The binder covers a face of the bacterial ribonuclease P protein component where a few strands and their neighboring helices present many lysines and arginines, interspersed with hydrophobic side chains. The binder is a nanobody that reaches this face mainly through its CDR2 and CDR3 loops.

Target: MKPFSFTKADRILKRSEFLRLSKFGRKLQNRCFIALFTQGRYERTRLGITVTKKVGHAAARNRIKRLSREYFRLNRHKITGSWDINIIVKKGAAHLTGEAFFSFLENIFDRISR

Starting nanobody: QVQLVESGGGLVQAGGSLRLSCAASGRTLDDYLVGWFRQAPGKEREIVGAIDDEAIFPYYADSVRGRVTISRDYAQNTVYLQMNSLKPEDTAVYYCAAVSVEDDDIWFEEESFQYWGQGTQVTVSS

The two are predicted to dock like this:
Amino acid sequence: MKPFSFTKADRILKRSEFLRLSKFGRKLQNRCFIALFTQGRYERTRLGITVTKKVGHAAARNRIKRLSREYFRLNRHKITGSWDINIIVKKGAAHLTGEAFFSFLENIFDRISR
Amino acid sequence: QVQLVESGGGLVQAGGSLRLSCAASGRTLDDYLVGWFRQAPGKEREIVGAIDDEAIFPYYADSVRGRVTISRDYAQNTVYLQMNSLKPEDTAVYYCAAVSVEDDDIWFEEESFQYWGQGTQVTVSS
Repeated sequence: MKPFSFTKADRILKRSEFLRLSKFGRKLQNRCFIALFTQGRYERTRLGITVTKKVGHAAARNRIKRLSREYFRLNRHKITGSWDINIIVKKGAAHLTGEAFFSFLENIFDRISR
Repeated sequence: QVQLVESGGGLVQAGGSLRLSCAASGRTLDDYLVGWFRQAPGKEREIVGAIDDEAIFPYYADSVRGRVTISRDYAQNTVYLQMNSLKPEDTAVYYCAAVSVEDDDIWFEEESFQYWGQGTQVTVSS
């Protein structure tokens, strides 16, 4: 597995997989993010990112998705185990930039991979 | 510090509906995760559902999914649990609980909830 990469295989794309996380996954949050996660069925951690229109305009939502994927790409090698994770972005994240955004995501991922 | 009071419990026939209310005082619930829990006789307390501070992700336990709705009224500082198509197995004491989203270790699990109401009895007859 290549460190620092993010490919289509690393994404949760199917609606049924998101629904499974919502129903059966463990759920945690901080001020900026809600995370739904469960043991993955693949030998890799996969990421879904949910950003609703409440969070901002399309450009802002796309930027948030890119930042979330960038964090995952840079830090996935630190994750112990193989998980399916959906990150639901709250309005508190919309005004964060750079290091603060990554700090709130780090808090989430540290609790998942313990 | 937050104080929670549940109301709206009572006796209802199977197939009926009830709306439970969780009124908060002391502080607003605006920045709180709010959960509904229930404890049937002889059983452990279990989550019914929860709603985040922004109402982006209303969660429902599988045993009640499709039959309940959690909503927030920010102006009234109240969270509601609307229950429809009630069954005898829904008979329990229902508790509302809350935890501030400023806490860095919040799970949608009983152990994360800091403030609890006294409970309200729901009895569903056959």

Residues are numbered sequentially along each chain, not by an antibody scheme. All structures and binding effects here are computed, not measured. Each candidate is built from the current lead and compared with it, beginning with the starting nanobody. Edits are always in the binder.

## Candidate 1: V101D+W107K+E109Q

In CDR3, V101 grazes target residues Q29, N30, R31 and K90, W107 packs against R26, L28 and F37, and E109 forms a salt bridge with R26. The edits are predicted to hurt binding badly, leaving no reliable pose. Losing an acid and adding a lysine near target R26 may be unfavorable, but the effects cannot be separated.

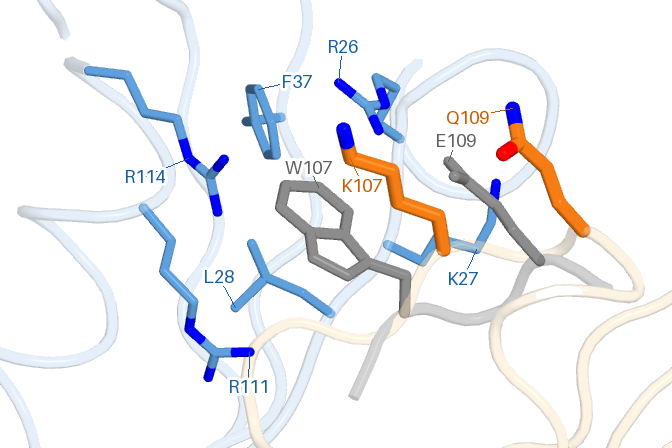
W107K+E109Q overlaid on the lead's pose near target R26, L28 and F37, with old side chains gray, new ones orange and target residues blue. Throughout, dashed lines are the polar contacts of just the one model drawn; a bond that most other predictions lack is treated as absent in the text.

## Candidate 2: D52S+F57L+F108L

In CDR2, D52 touches target I34, while F57 lies against S22, K27, I34, L36 and I88. F108 in CDR3 packs on K27, Q29 and I34 and pairs its backbone with K27. In the model, the edits appear to compromise binding severely, and the binder finds no convincing position. Leucines may cover this patch less fully than rings, though D52S could also be responsible.

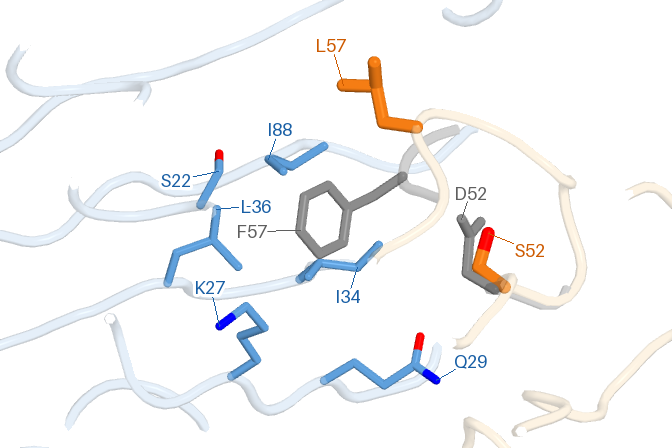
F57L+D52S overlaid on the lead's pose near target K27, I34, L36 and I88.

## Candidate 3: D53Y

D53 in CDR2 forms a salt bridge with target K90. Given D53Y, the variant is expected to fall far short of the current lead, with no dependable pose. Tyrosine removes the charge and adds bulk, and either could be the cause.

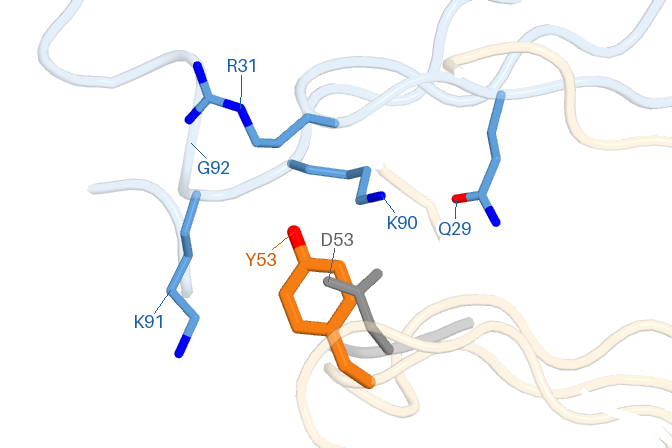
D53Y overlaid on the lead's pose near target Q29, R31 and K90.

## Candidate 4: W107H

W107 rests on target R26, L28 and F37. Histidine here is predicted to hurt binding greatly, and the complex becomes uncertain. The smaller ring probably gives up packing with nothing to compensate.

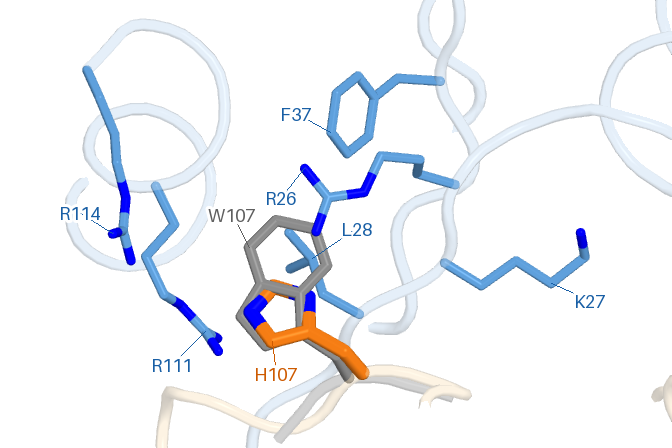
W107H overlaid on the lead's pose near target R26, L28 and F37.

## Candidate 5: D52I

D52 sits against the hydrophobic side chain of target I34. Computationally, D52I appears to compromise binding sharply, yielding no trustworthy pose. Isoleucine looks like a natural partner for I34, so the contact does not explain the loss.

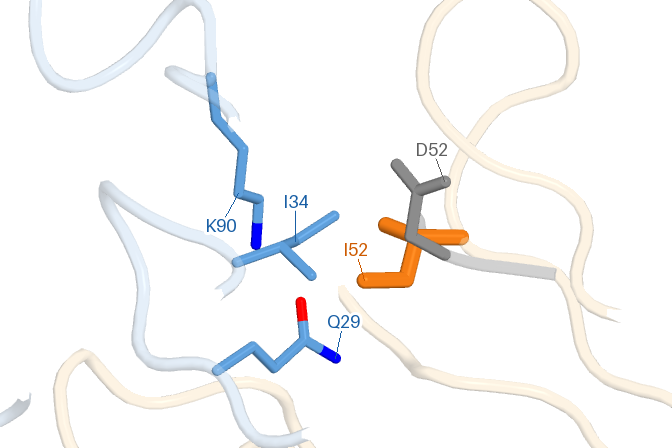
D52I overlaid on the lead's pose near target Q29, I34 and K90.

## Candidate 6: D52S

The same aspartate beside target I34 now becomes serine, with no accompanying edits. The variant is expected to bind far less well than the current lead, again without a settled pose. Since neither a hydrophobic nor a small polar residue substitutes, the carboxylate may support the loop's shape or complement the target's positive charge.

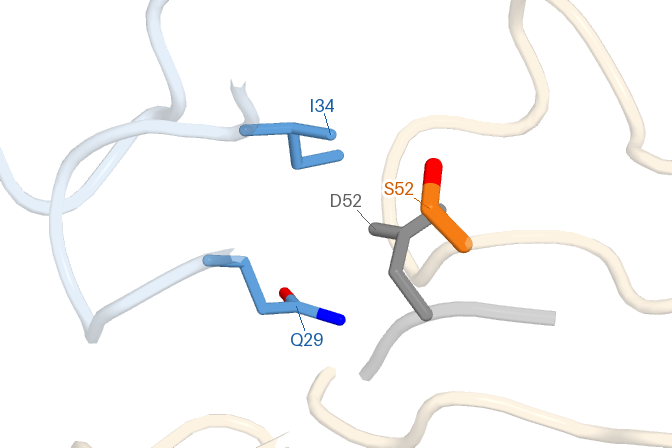
D52S with target Q29 and I34.

## Candidate 7: D53F+A55K+D104L

D53 pairs with target K90, A55 in CDR2 brushes K54, and the backbone of D104 in CDR3 hydrogen-bonds to N107 and R111. Predicted binding suffers heavily, and no clear pose emerges. Removing acids while adding a lysine plausibly suits this basic surface poorly.

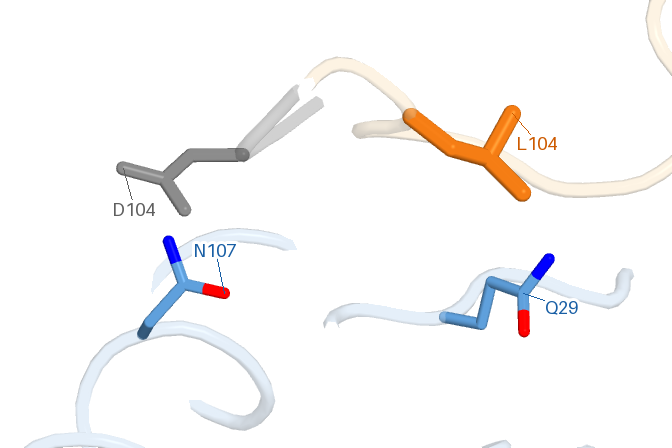
D104L overlaid on the lead's pose near target Q29 and N107.

## Candidate 8: E54D+D105L+I106V

E54 in CDR2 packs on target K90 and K91 and hydrogen-bonds to K54 and the K91 backbone. In CDR3, D105 forms a salt bridge with R111, and I106 packs on Q29 and pairs with its backbone. Modelled binding appears badly compromised, with no credible pose. Shortening residues 54 and 106 might cost reach, but the lost salt bridge is another possibility.

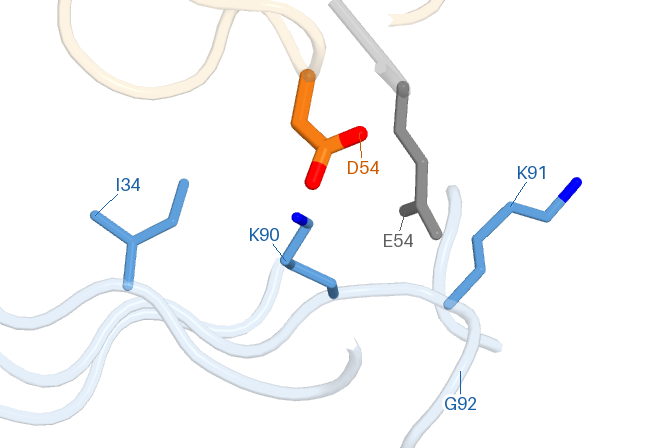
E54D with target I34, K90, K91 and G92.

## Candidate 9: E54G+D105K+E109N

These acids meet basic target residues: E54 lies on K90 and K91, D105 pairs with R111, and E109 with R26. Given these edits, the variant is expected to trail the current lead by a wide margin, and its placement is unresolved. The strong shift toward positive charge is a likely reason.

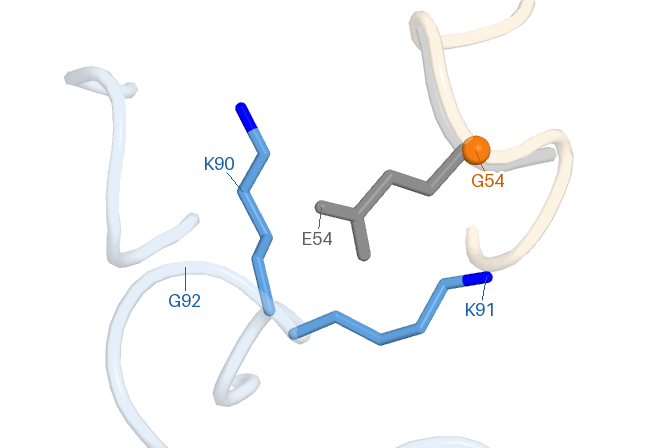
E54G overlaid on the lead's pose near target K90, K91 and G92.

## Candidate 10: Y59W+D105L+E109Q

Y59 in CDR2 packs on target K27, while D105 and E109 pair with R111 and R26. The combination is predicted to hurt binding severely and gives no reliable pose. Giving up both salt bridges may be costly, although no edit is isolated.

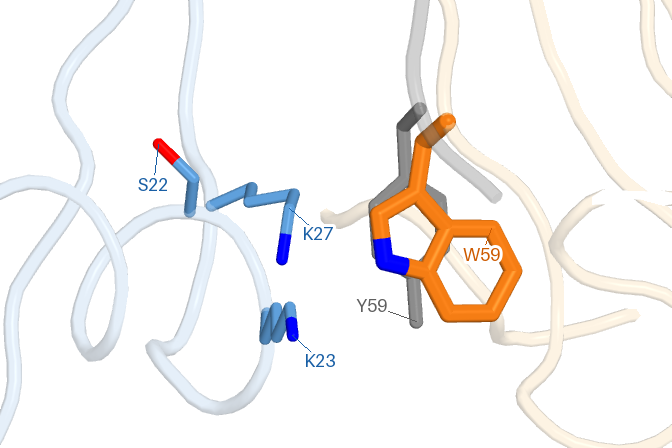
Y59W with target S22, K23 and K27.

## Candidate 11: E102G

E102 in CDR3 forms a salt bridge with target R31. In the model, E102G appears to boost binding, and it becomes the current lead.

G102 makes a backbone-to-backbone hydrogen bond with R31. Binder V101 now packs on target Q29 and N30, and binder I56 on I34, while D104 loses its backbone bond to R111. Glycine allows backbone angles that other residues resist, which probably lets the loop settle closer. That fit may be worth more than a salt bridge.

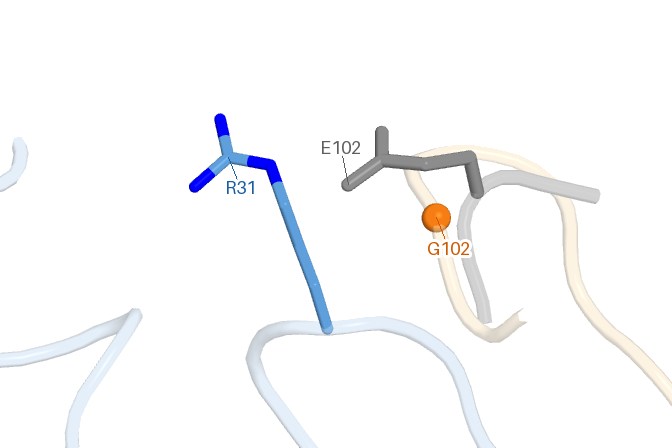
E102G with target R31.

## Candidate 12: F57M+Y59H+I106S

F57 spans target S22, K27, I34, L36 and I88, Y59 leans on K27, and I106 packs on Q29. With these edits, binding is expected to fall well below that of the current lead.

M57 keeps only L36 and I88. H59 retains its packing and adds a hydrogen bond to K27, while S106 keeps the backbone bond to Q29 but loses the packing. Binder I56 also leaves I34, and D105 loses a hydrogen bond to N30. The new polar contact apparently cannot repay these losses.

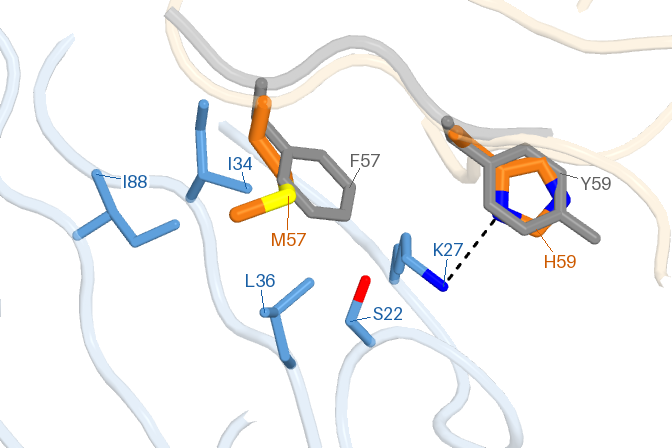
F57M+Y59H with target S22, K27, I34, L36 and I88.

## Candidate 13: W107E

In the current lead, W107 covers target R26, K27, L28, F37 and R111. Glutamate here is predicted to hurt binding greatly, leaving the pose undetermined. An acid could pair with the arginines, but by itself it seems unable to replace the ring's broad packing.

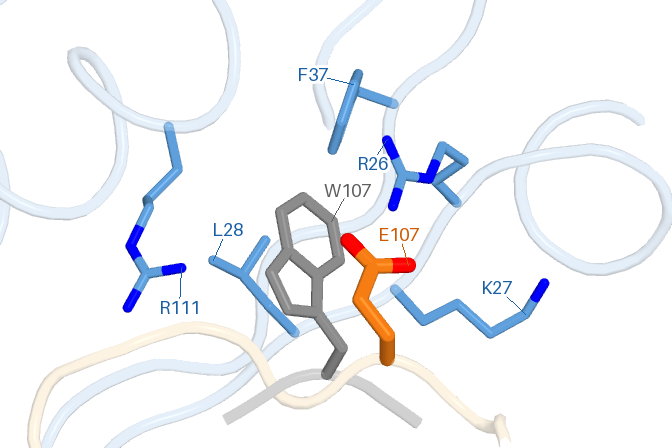
W107E overlaid on the lead's pose near target R26, L28, F37 and R111.

## Candidate 14: L33Y+D52F+D53Y

L33 in CDR1 skims target Q29, D52 touches I34, and D53 pairs with K90. These aromatic replacements appear to compromise computed binding severely, with no convincing pose. This agrees with the earlier losses on replacing either aspartate, and reveals little about L33Y.

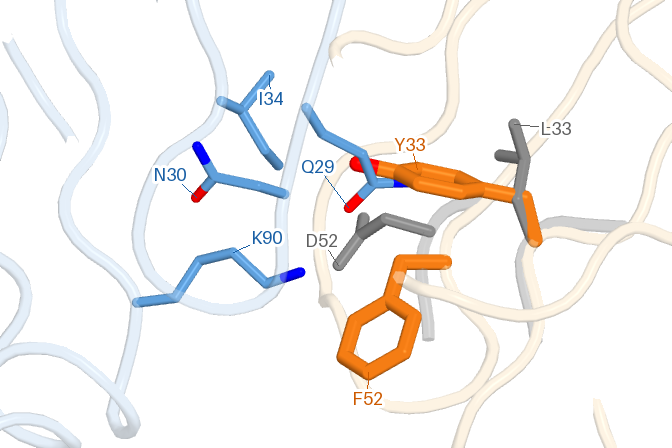
D52F+L33Y overlaid on the lead's pose near target Q29, N30, I34 and K90.

## Candidate 15: D105V+W107E+F108W

D105 packs on target L28 and R111, with a hydrogen bond to N30 and a salt bridge to R111. W107 covers the patch around R26 and L28, and F108 lies along K27, L28, Q29 and I34. Given these edits, the variant is expected to surpass the current lead in binding. It takes over as lead, retaining E102G.

V105 packs on target L28, N107, I108 and R111, and its backbone hydrogen-bonds to R111. E107 touches L28 and takes over the R26 salt bridge from E109. W108 keeps the backbone pairing with K27 and adds a hydrogen bond to Q29. Binder D53 also gains a bond to Q29, while I56 and F57 lose contact with I34.

W107E alone was strongly unfavorable, so its effect depends on its neighbors. Valine and the new tryptophan may supply enough anchoring to free position 107 for a charged role, but neither can be credited separately.

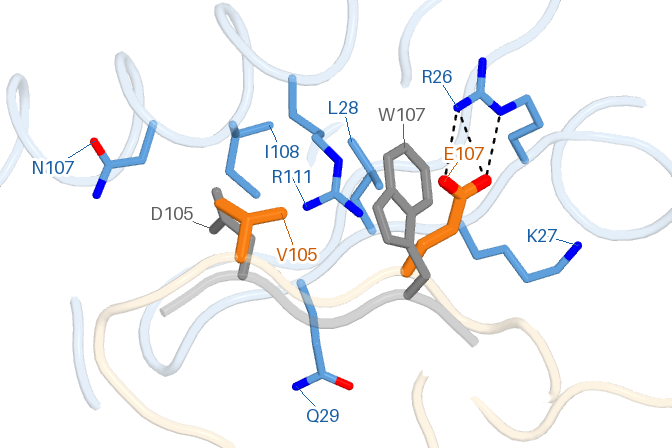
D105V+W107E with target R26, L28, N107, I108 and R111.

## Candidate 16: Y59W+D104W+V105H

Y59 rests on target K27, D104 only grazes Q29 and N30, and V105 nestles among L28, N107, I108 and R111. The edits are predicted to hurt binding badly, and no dependable pose remains. Histidine may suit the valine's partly hydrophobic site poorly, or the added tryptophans may crowd the interface.

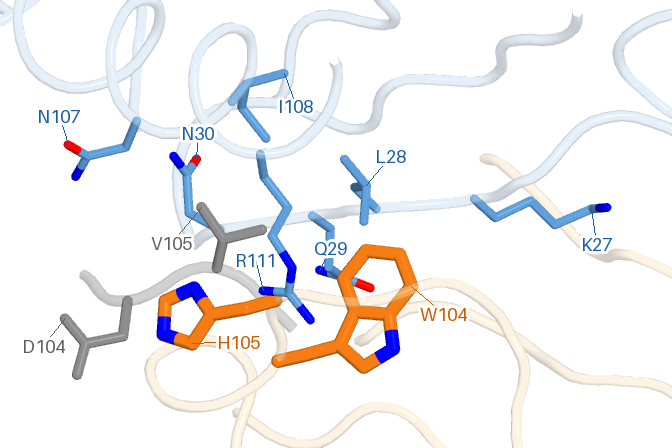
V105H+D104W overlaid on the lead's pose near target L28, Q29, N30, I108 and R111.

## Candidate 17: A55K+F57V+Y59E

A55 lies at the edge of target K54, F57 packs on S22, K27, L36 and I88, and Y59 on K27. Modelled binding appears greatly weakened, and the binder cannot be placed reliably. Removing both rings probably strips away packing, and the new lysine may repel K54.

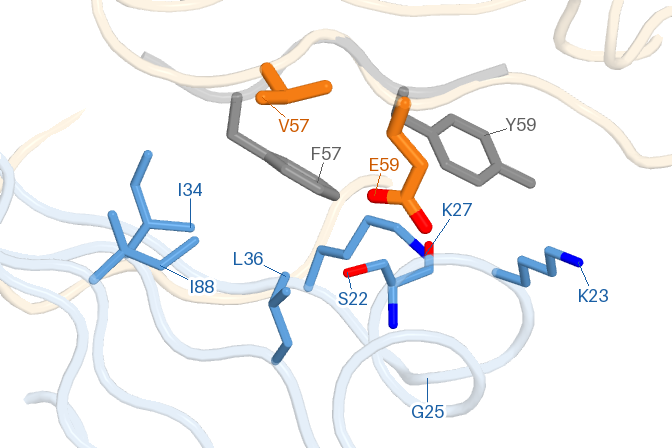
F57V+Y59E overlaid on the lead's pose near target S22, K27, L36 and I88.

## Candidate 18: I56T+Y59W+V105I

I56 in CDR2 packs on target K90, Y59 on K27, and V105 on L28, N107, I108 and R111. The variant is expected to roughly equal the current lead in binding, so the lead stays unchanged.

T56 makes only glancing contacts. W59 keeps K27 and hydrogen-bonds to the S22 backbone, and I105 keeps the valine's packing partners but not its backbone bond. Binder E107 gains a salt bridge with R111 and W108 reaches L28, while F57, V101 and I106 each lose some packing. Gains and losses seem to cancel.

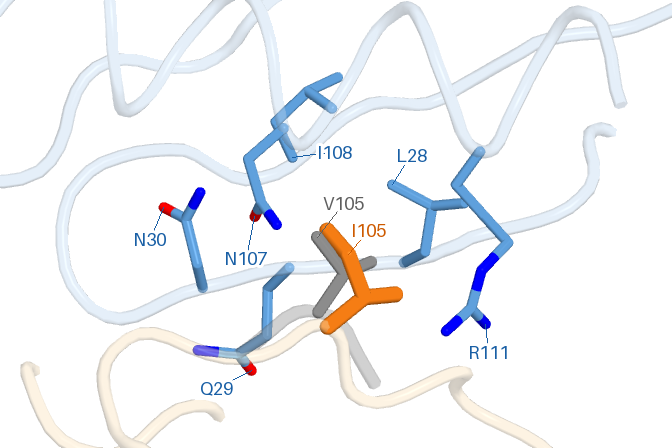
V105I with target L28, N107, I108 and R111.

## The resulting design

The best design overall is candidate 15, carrying E102G+D105V+W107E+F108W. It is predicted to bind far better than the starting nanobody, with a confidently modelled interface.

Final nanobody: QVQLVESGGGLVQAGGSLRLSCAASGRTLDDYLVGWFRQAPGKEREIVGAIDDEAIFPYYADSVRGRVTISRDYAQNTVYLQMNSLKPEDTAVYYCAAVSVGDDVIEWEEESFQYWGQGTQVTVSS

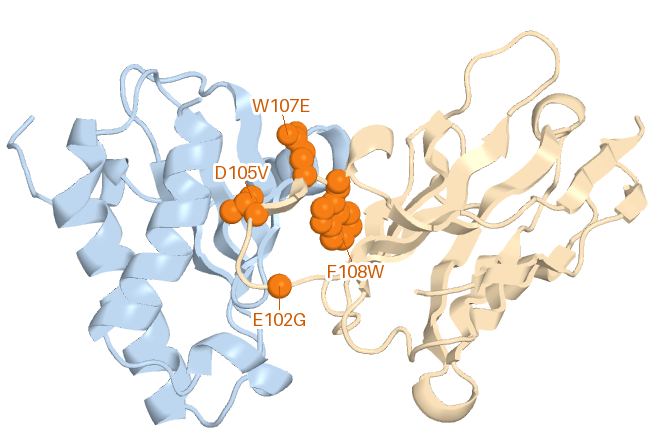
The final complex, with the target pale blue, the binder pale orange and side chains that differ from the start as orange spheres.

## What this target wants

The predictions favor a CDR3 that pairs its backbone with the target, through binder positions 108, 106 and 102 against K27, Q29 and R31. Glycine suits 102, and D103 supplies a salt bridge to R31 in the final model. Position 105 takes valine, or apparently isoleucine, against target L28 and I108. Glutamate at 107 pairs with R26, but is favored only in the company of V105 and W108.

In CDR2, the predictions favor keeping D52 beside target I34, D53 against K90, and E54 along K90 and K91. They also favor aromatic side chains at 57, over L36 and I88, and at 59, on K27, although edits at 54, 57 and 59 were only tried in combinations.

The changes to avoid, on this computed evidence, are replacing the CDR2 aspartates, shrinking aromatic contacts without compensation, and adding lysines against this already basic face.